The binder, a nanobody, covers a surface on the target formed by its N-terminal tail and parts of several helices. Greasy patches lie beside acidic ones there, and a few basic groups sit at the rim. The target is a carrier domain-containing protein from Bacteria. Every structure and every effect on binding described here was computed, not measured.

Target sequence: MRETNLDPAIKAIFGQVFEVRPEEITNQTRRGDLERWDSLGHLVLLEALREEFRIEIEPEQALEMETVGDVKRVVTTLLNEKDSR
Starting nanobody sequence: QVQLQESGGGLVQAGGSLRLSCAVSGSTGRILAIGWYRQAPGKQREFVASIILRSITSYRDSVKGRFTISRDNAKNTVYLQMNSLKPEDTAVYYCNADVLDPDNAGVSYEYWGQGTQVTVSS

Numbering runs sequentially along each chain. In the starting model, binder CDR2 did much of the work: I52, L53 and I56 packed around target A9, A12 and I13, while S55 hydrogen-bonded to target E52. Binder R30 and L32, in CDR1, reached target F53, L79 and L6. CDR3 lay along the target's tail and the helix carrying L79 and N80.

The first candidate carried three CDR3 substitutions, D103W, S108Q and E110Y. In the starting design, S108 hydrogen-bonded to target T4, D103 only grazed target N80, and E110 had no steady partner. The modelled interaction got weaker, and the start remained the current lead. No dependable placement emerged for the new side chains, and the modest contacts of the old ones do not explain the result.

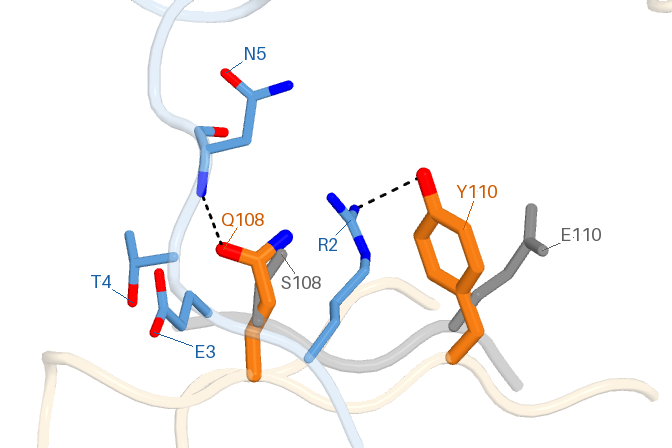
D103W, S108Q, E110Y candidate: close-up of S108Q and E110Y near target R2, E3, T4 and N5, with old side chains gray, new ones orange and target residues blue. Dashes in these pictures mark polar contacts in a single prediction; the text counts only contacts that most of the models share.

The next candidate paired S55E in CDR2 with G106Y in CDR3. S55 had hydrogen-bonded to target E52, partly through its backbone; G106 had only brushed the tail at E3, T4 and N5. This time the modelled interaction got stronger, and both substitutions entered the current lead. Y106 packed on target T76 and N80 and shared a backbone-to-backbone hydrogen bond with T4, whereas E55 now sat near the like charge of E52. The tyrosine's added contact surface probably helped, though the pair was never separated.

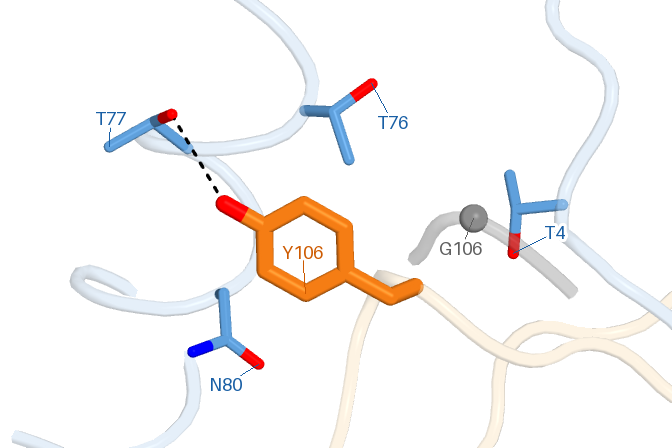
G106Y, near target T4, T76, T77 and N80.

L53V and V107T followed. In CDR2, L53 packed on target A9, E52 and F53; in CDR3, V107 packed on target M1 and its backbone hydrogen-bonded to T4. Predicted binding weakened greatly, so neither substitution was kept. The model gave no trustworthy pose. Valine's shorter side chain may have filled the site at 53 less well, but the effect of V107T cannot be told apart from it.

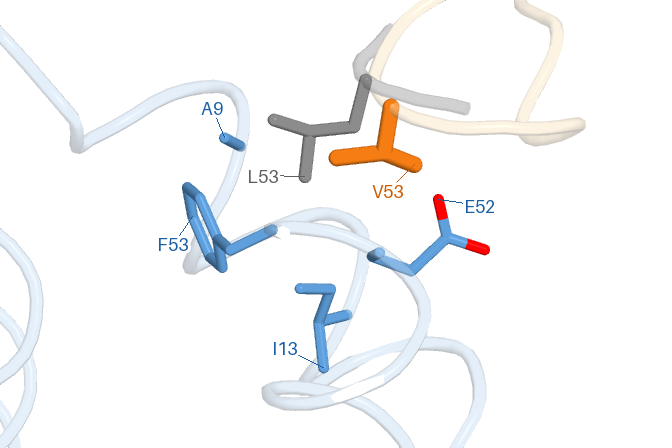
L53V, laid onto the earlier design's pose, with target A9, I13, E52 and F53.

Another candidate combined L53E and R54P in CDR2 with Y106V in CDR3. L53 held the packing just described, binder R54 formed salt bridges with target E51 and E52, and Y106 packed on T76 and N80. The modelled interaction became much weaker, and the current lead stood. With no reliable pose, the new contacts are unknown. One likely factor is charge: the two CDR2 changes added an acid and removed a base beside target glutamates.

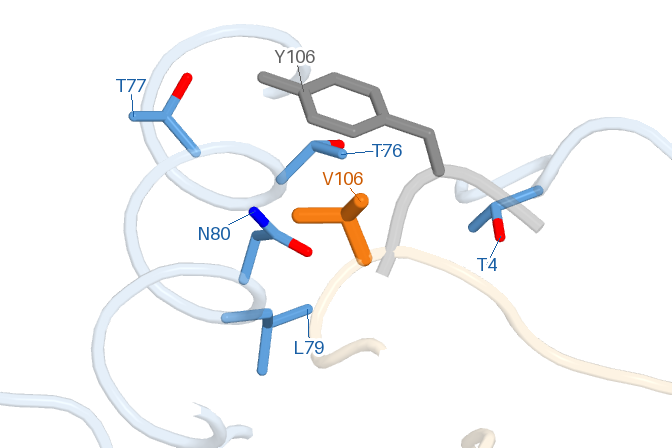
Y106V, laid onto the earlier design's pose, with target T4, T76, T77, L79 and N80.

I56L in CDR2 was then joined to S108Q in CDR3. I56 packed on target A12, Q16 and E52, and S108 lay against T4 with backbone hydrogen bonds to R2 and T4. Together they strengthened the modelled interaction, and both were carried forward. L56 packed on A12, I13 and E52. Q108 touched R2 and T4, and its side chain hydrogen-bonded to the backbone of N5. That longer polar reach is a plausible source of the gain, although I56L came with it.

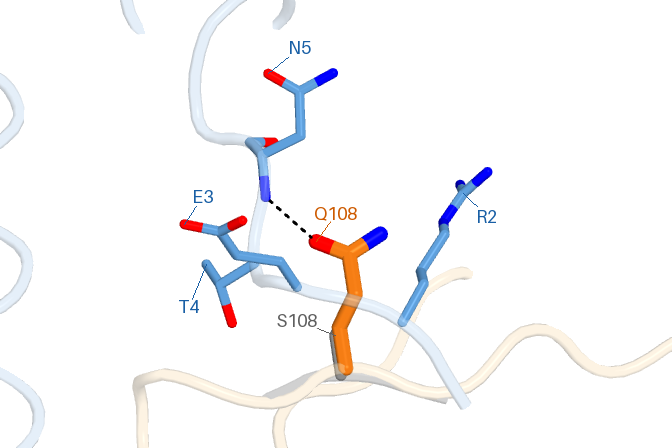
S108Q, beside target R2, E3, T4 and N5.

In the next candidate, R30V altered CDR1 and Y109F altered CDR3. The R30 side chain hydrogen-bonded to the backbone of target F53 and packed on L79, with the like charge of K82 close by; Y109 packed on M1. The computed interaction lost much of its strength, and both changes were dropped. No firm pose was found. Valine offers no polar group where R30 had made a hydrogen bond, which may have contributed.

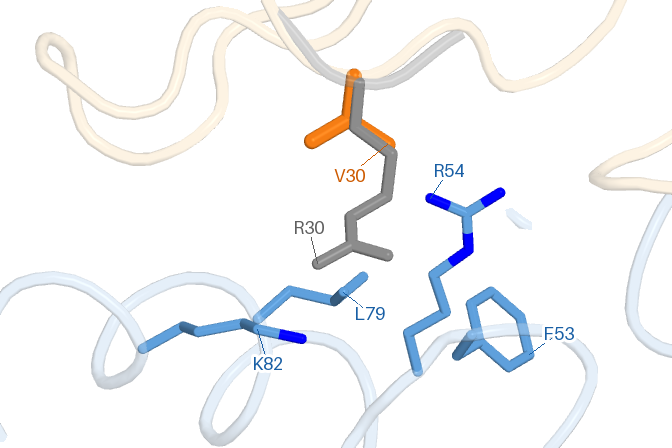
R30V, laid onto the earlier design's pose, with target F53, R54, L79 and K82.

Two CDR3 positions changed next, through Y106D and Q108S. Y106 packed on target T76 and N80 and hydrogen-bonded to T77 as well as T4, while Q108 held R2, T4 and the backbone of N5. A large predicted weakening resulted, leaving the current lead in place. The pose was too uncertain to read for contacts. Both new side chains were smaller, so lost contact surface is a reasonable inference.

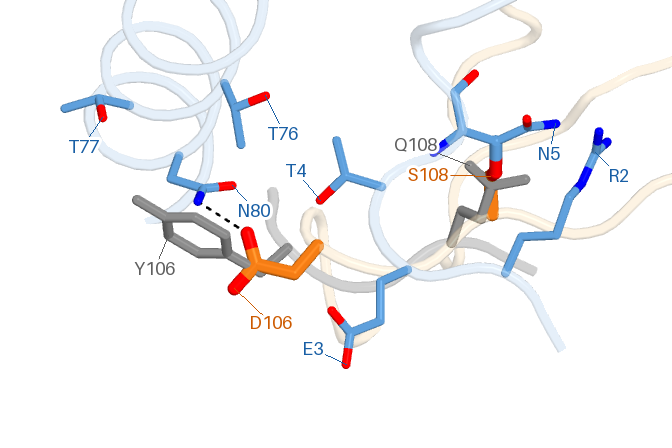
Y106D and Q108S, near target R2, E3, T4, N5, T76, T77 and N80.

E55Y in CDR2 and Q108Y in CDR3 were tried together. E55 combined a backbone hydrogen bond to target E52 with an unfavorable like charge, and Q108 still gripped the tail at R2, T4 and N5. The modelled interaction weakened severely, so E55 and Q108 stayed. Nothing definite could be said of the new contacts. The rings may have been too bulky for these places, even though E55Y removed a like charge.

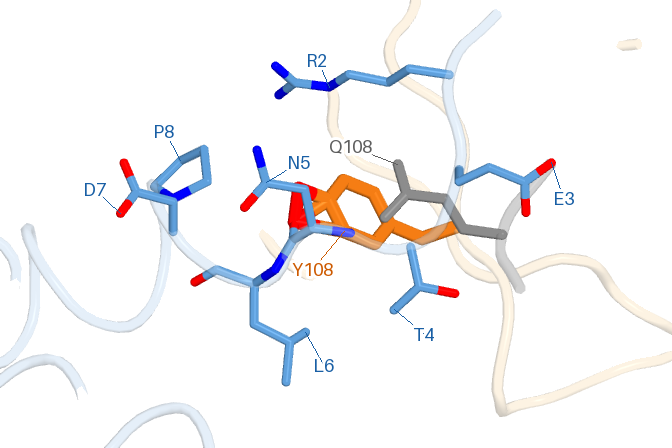
Q108Y, with target R2, E3, T4, N5, L6, D7 and P8.

The following candidate altered neighbors in CDR2, with I52M and L53H. I52 packed on target A9, and L53 on A9, E52 and F53. Predicted binding fell steeply, and the current lead was unchanged. Neither new side chain was placed with confidence. Histidine is more polar than leucine and probably suited this partly greasy site less well; the share due to I52M is unknown.

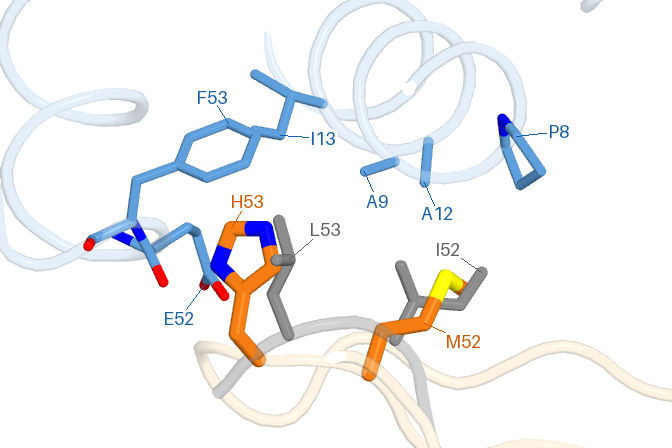
I52M and L53H, laid onto the earlier design's pose, with target P8, A9, A12, I13, E52 and F53.

L32F in CDR1 was coupled with L56R in CDR2. L32 packed on target L6, and L56 on A12, I13 and E52. The result was a much weaker modelled interaction, and neither change was retained. There was no reliable pose to show where the side chains went. A charged arginine facing A12 and I13 is a likely problem, despite the nearby acid of E52, but L32F may also have mattered.

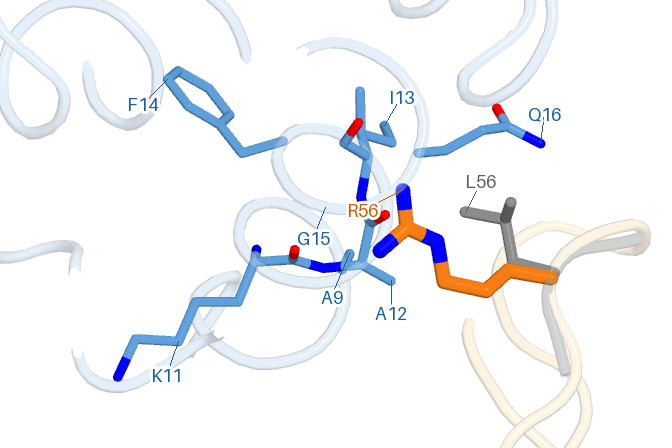
L56R, laid onto the earlier design's pose, with target A9, K11, A12, I13, F14, G15 and Q16.

Position 56 changed again in L56G, this time alongside Y106E in CDR3. L56 kept its packing on target A12, I13 and E52, and Y106 its contacts with T4, T76, T77 and N80. The computed interaction was far weaker than the current lead's, which therefore stood. The model could not settle the new interface. Glycine has no side chain to pack and glutamate has no ring, so both substitutions probably gave up contact.

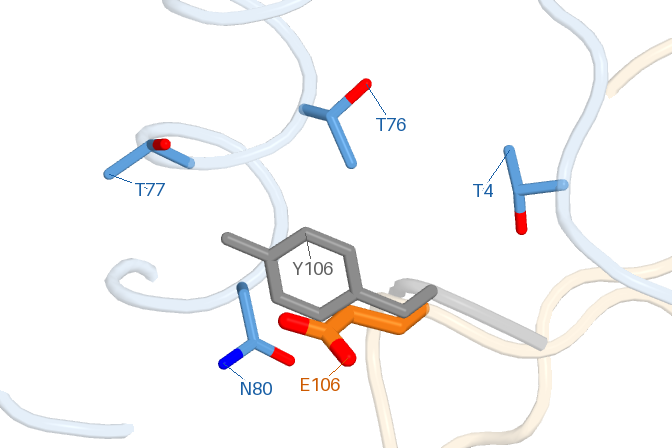
Y106E, laid onto the earlier design's pose, with target T4, T76, T77 and N80.

A milder-looking set was I52L and R54K in CDR2 with V107I in CDR3. I52 packed on target A9, binder R54 bridged to E52, and V107 packed on M1 while its backbone bonded to T4. Even so, the modelled interaction weakened by a large margin, and all three were set aside. The new contacts remained unresolved. Since size, polarity and charge were broadly conserved, the known contacts do not explain so large a loss.

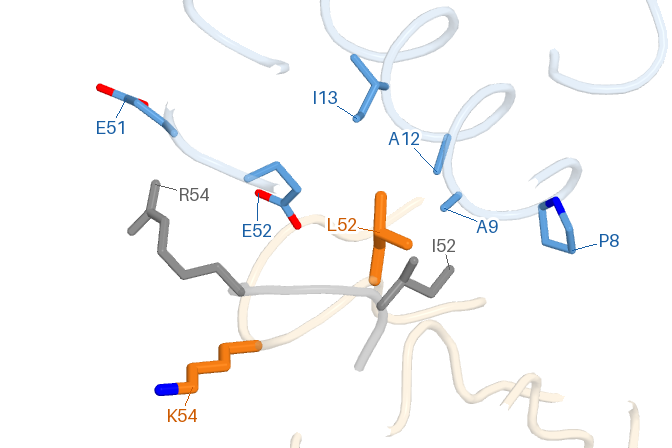
I52L and R54K, near target P8, A9, A12, I13, E51 and E52.

R30M in CDR1 then met Y109W in CDR3. R30 held the backbone of target F53 and packed on L79, near K82; Y109 packed on M1. Predicted binding was again much weaker, and the current lead kept both original residues. No convincing pose was available. Methionine, like valine, is nonpolar, which may suit position 30 poorly, but the larger ring at 109 could also have contributed.

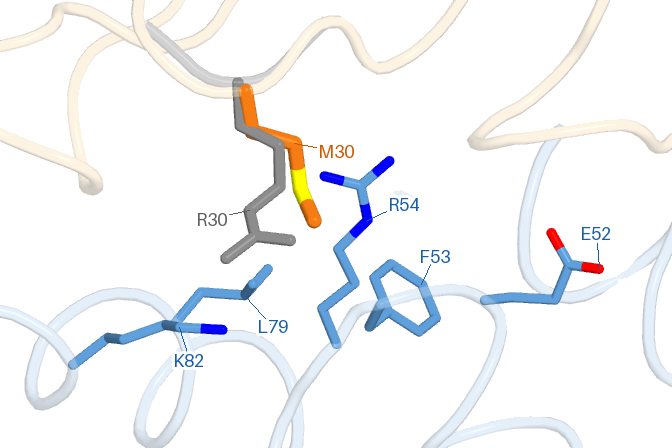
R30M, laid onto the earlier design's pose, with target E52, F53, R54, L79 and K82.

L56Y in CDR2 came with P102S in CDR3. L56 packed on target A12, I13 and E52, whereas P102 merely skirted D83. The modelled interaction weakened markedly, and neither substitution was adopted. How the tyrosine might have sat could not be determined. Its bulk and polar hydroxyl may have fitted the site occupied by leucine poorly, with any part played by P102S unresolved.

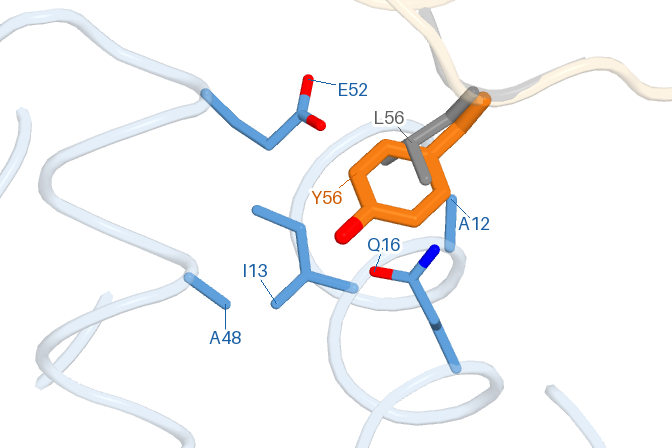
L56Y, laid onto the earlier design's pose, with target A12, I13, Q16, A48 and E52.

D98N and Y109V both altered CDR3. D98 formed a salt bridge with target R2, and Y109 packed on neighboring M1. The candidate's computed interaction was far weaker, so the current lead did not change. Its pose was not dependable. Asparagine is neutral and cannot maintain a salt bridge, a likely cost, though valine's loss of the aromatic ring occurred at the same time.

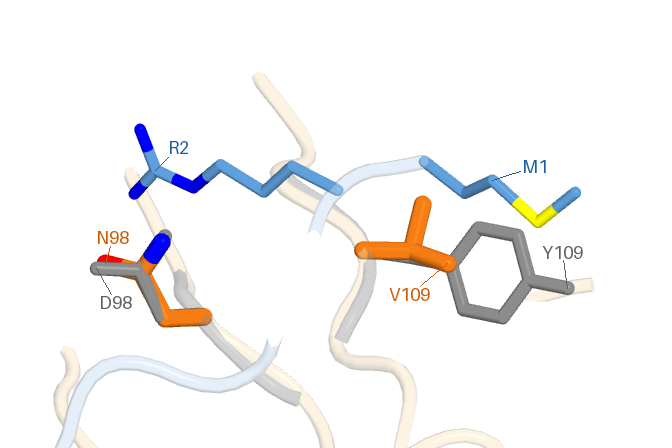
Y109V and D98N, laid onto the earlier design's pose, with target M1 and R2.

The next candidate joined R30Q in CDR1 to E55T and L56I in CDR2. R30 bonded to the backbone of target F53 near the like-charged K82, E55 lay close to the like-charged E52, and L56 packed on A12, I13 and E52. The modelled interaction grew stronger, and all three substitutions were carried forward. Q30 packed on F53 without the former hydrogen bond. T55 both hydrogen-bonded to and packed on E52, and I56 touched A12, I13, Q16 and E52. Binder R54 lost its salt bridge with E52. Relief of like-charge repulsion at 30 and 55 is a plausible reason, but the three effects were not separated.

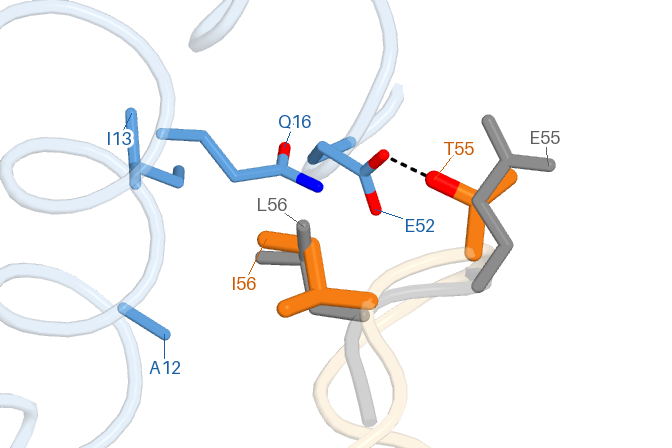
L56I and E55T, with target A12, I13, Q16 and E52.

A105F and Y109F, both in CDR3, were also tested together. A105 packed on target L79 and N80 and made backbone hydrogen bonds to T4 and N80; Y109 packed on M1. The modelled interaction became far weaker, and the current lead was retained. Here the contacts could be read: F105 reached L79, N80 and D83 but lost the backbone bond to N80, while F109 still packed on M1. Phenylalanine's bulk may have disturbed the local fit, yet these changes do not fully account for the size of the loss.

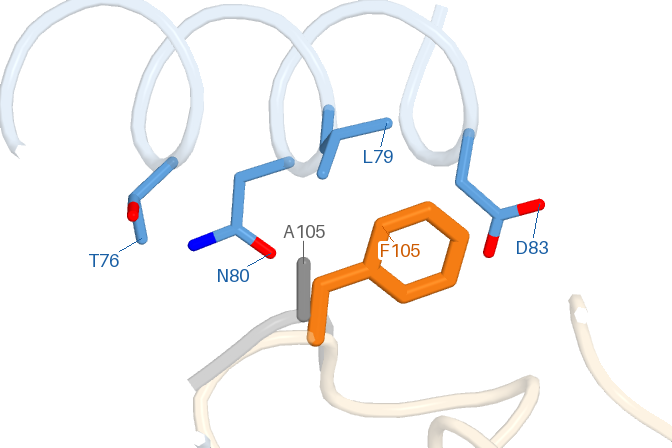
A105F, near target T76, L79, N80 and D83.

The overall best was therefore the lead that brought in Q30, T55 and I56. Relative to the start it carried R30Q, S55T, G106Y and S108Q, with position 56 back to its original isoleucine. Its modelled interaction was far stronger than that of the starting design.

Final nanobody sequence: QVQLQESGGGLVQAGGSLRLSCAVSGSTGQILAIGWYRQAPGKQREFVASIILRTITSYRDSVKGRFTISRDNAKNTVYLQMNSLKPEDTAVYYCNADVLDPDNAYVQYEYWGQGTQVTVSS

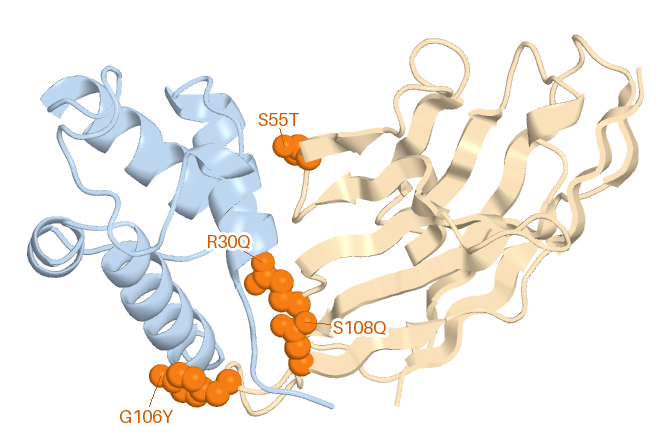
The whole final complex, with the target pale blue, the binder pale orange and the side chains that differ from the start shown as orange spheres.

Taken together, the predictions favored a binder that matched greasy, acidic and tail surfaces separately. In CDR2, positions 52, 53 and 56 faced target A9, A12, I13 and the edge of F53. They appeared to want medium-sized aliphatic side chains: I52 and L53 were never improved upon, and either isoleucine or leucine served at 56. Polar, charged, missing or bulky side chains there accompanied large losses. Position 55 favored a small hydroxyl residue that could bond to target E52; glutamate was tolerated in one lead, but it brought like charges together. Binder R54 was best left alone, since both proline and lysine appeared in much weaker candidates.

In CDR1, the neutral but polar Q30 was favored, while nonpolar replacements fared badly in company with changes at 109. L32, against target L6, was also best kept. In CDR3, Y106 offered a ring and polar group to target T4, T76, T77 and N80, and Q108 gripped the tail. The predictions also favored keeping D98 opposite target R2, the compact A105 beside L79 and N80, and V107 and Y109 near M1. Because every candidate combined substitutions, these are preferences for whole designs rather than proven effects of single residues. The safest reading is to preserve the aliphatic core, add polar reach along the tail, and avoid placing acids beside E52 or bulk in tight sites.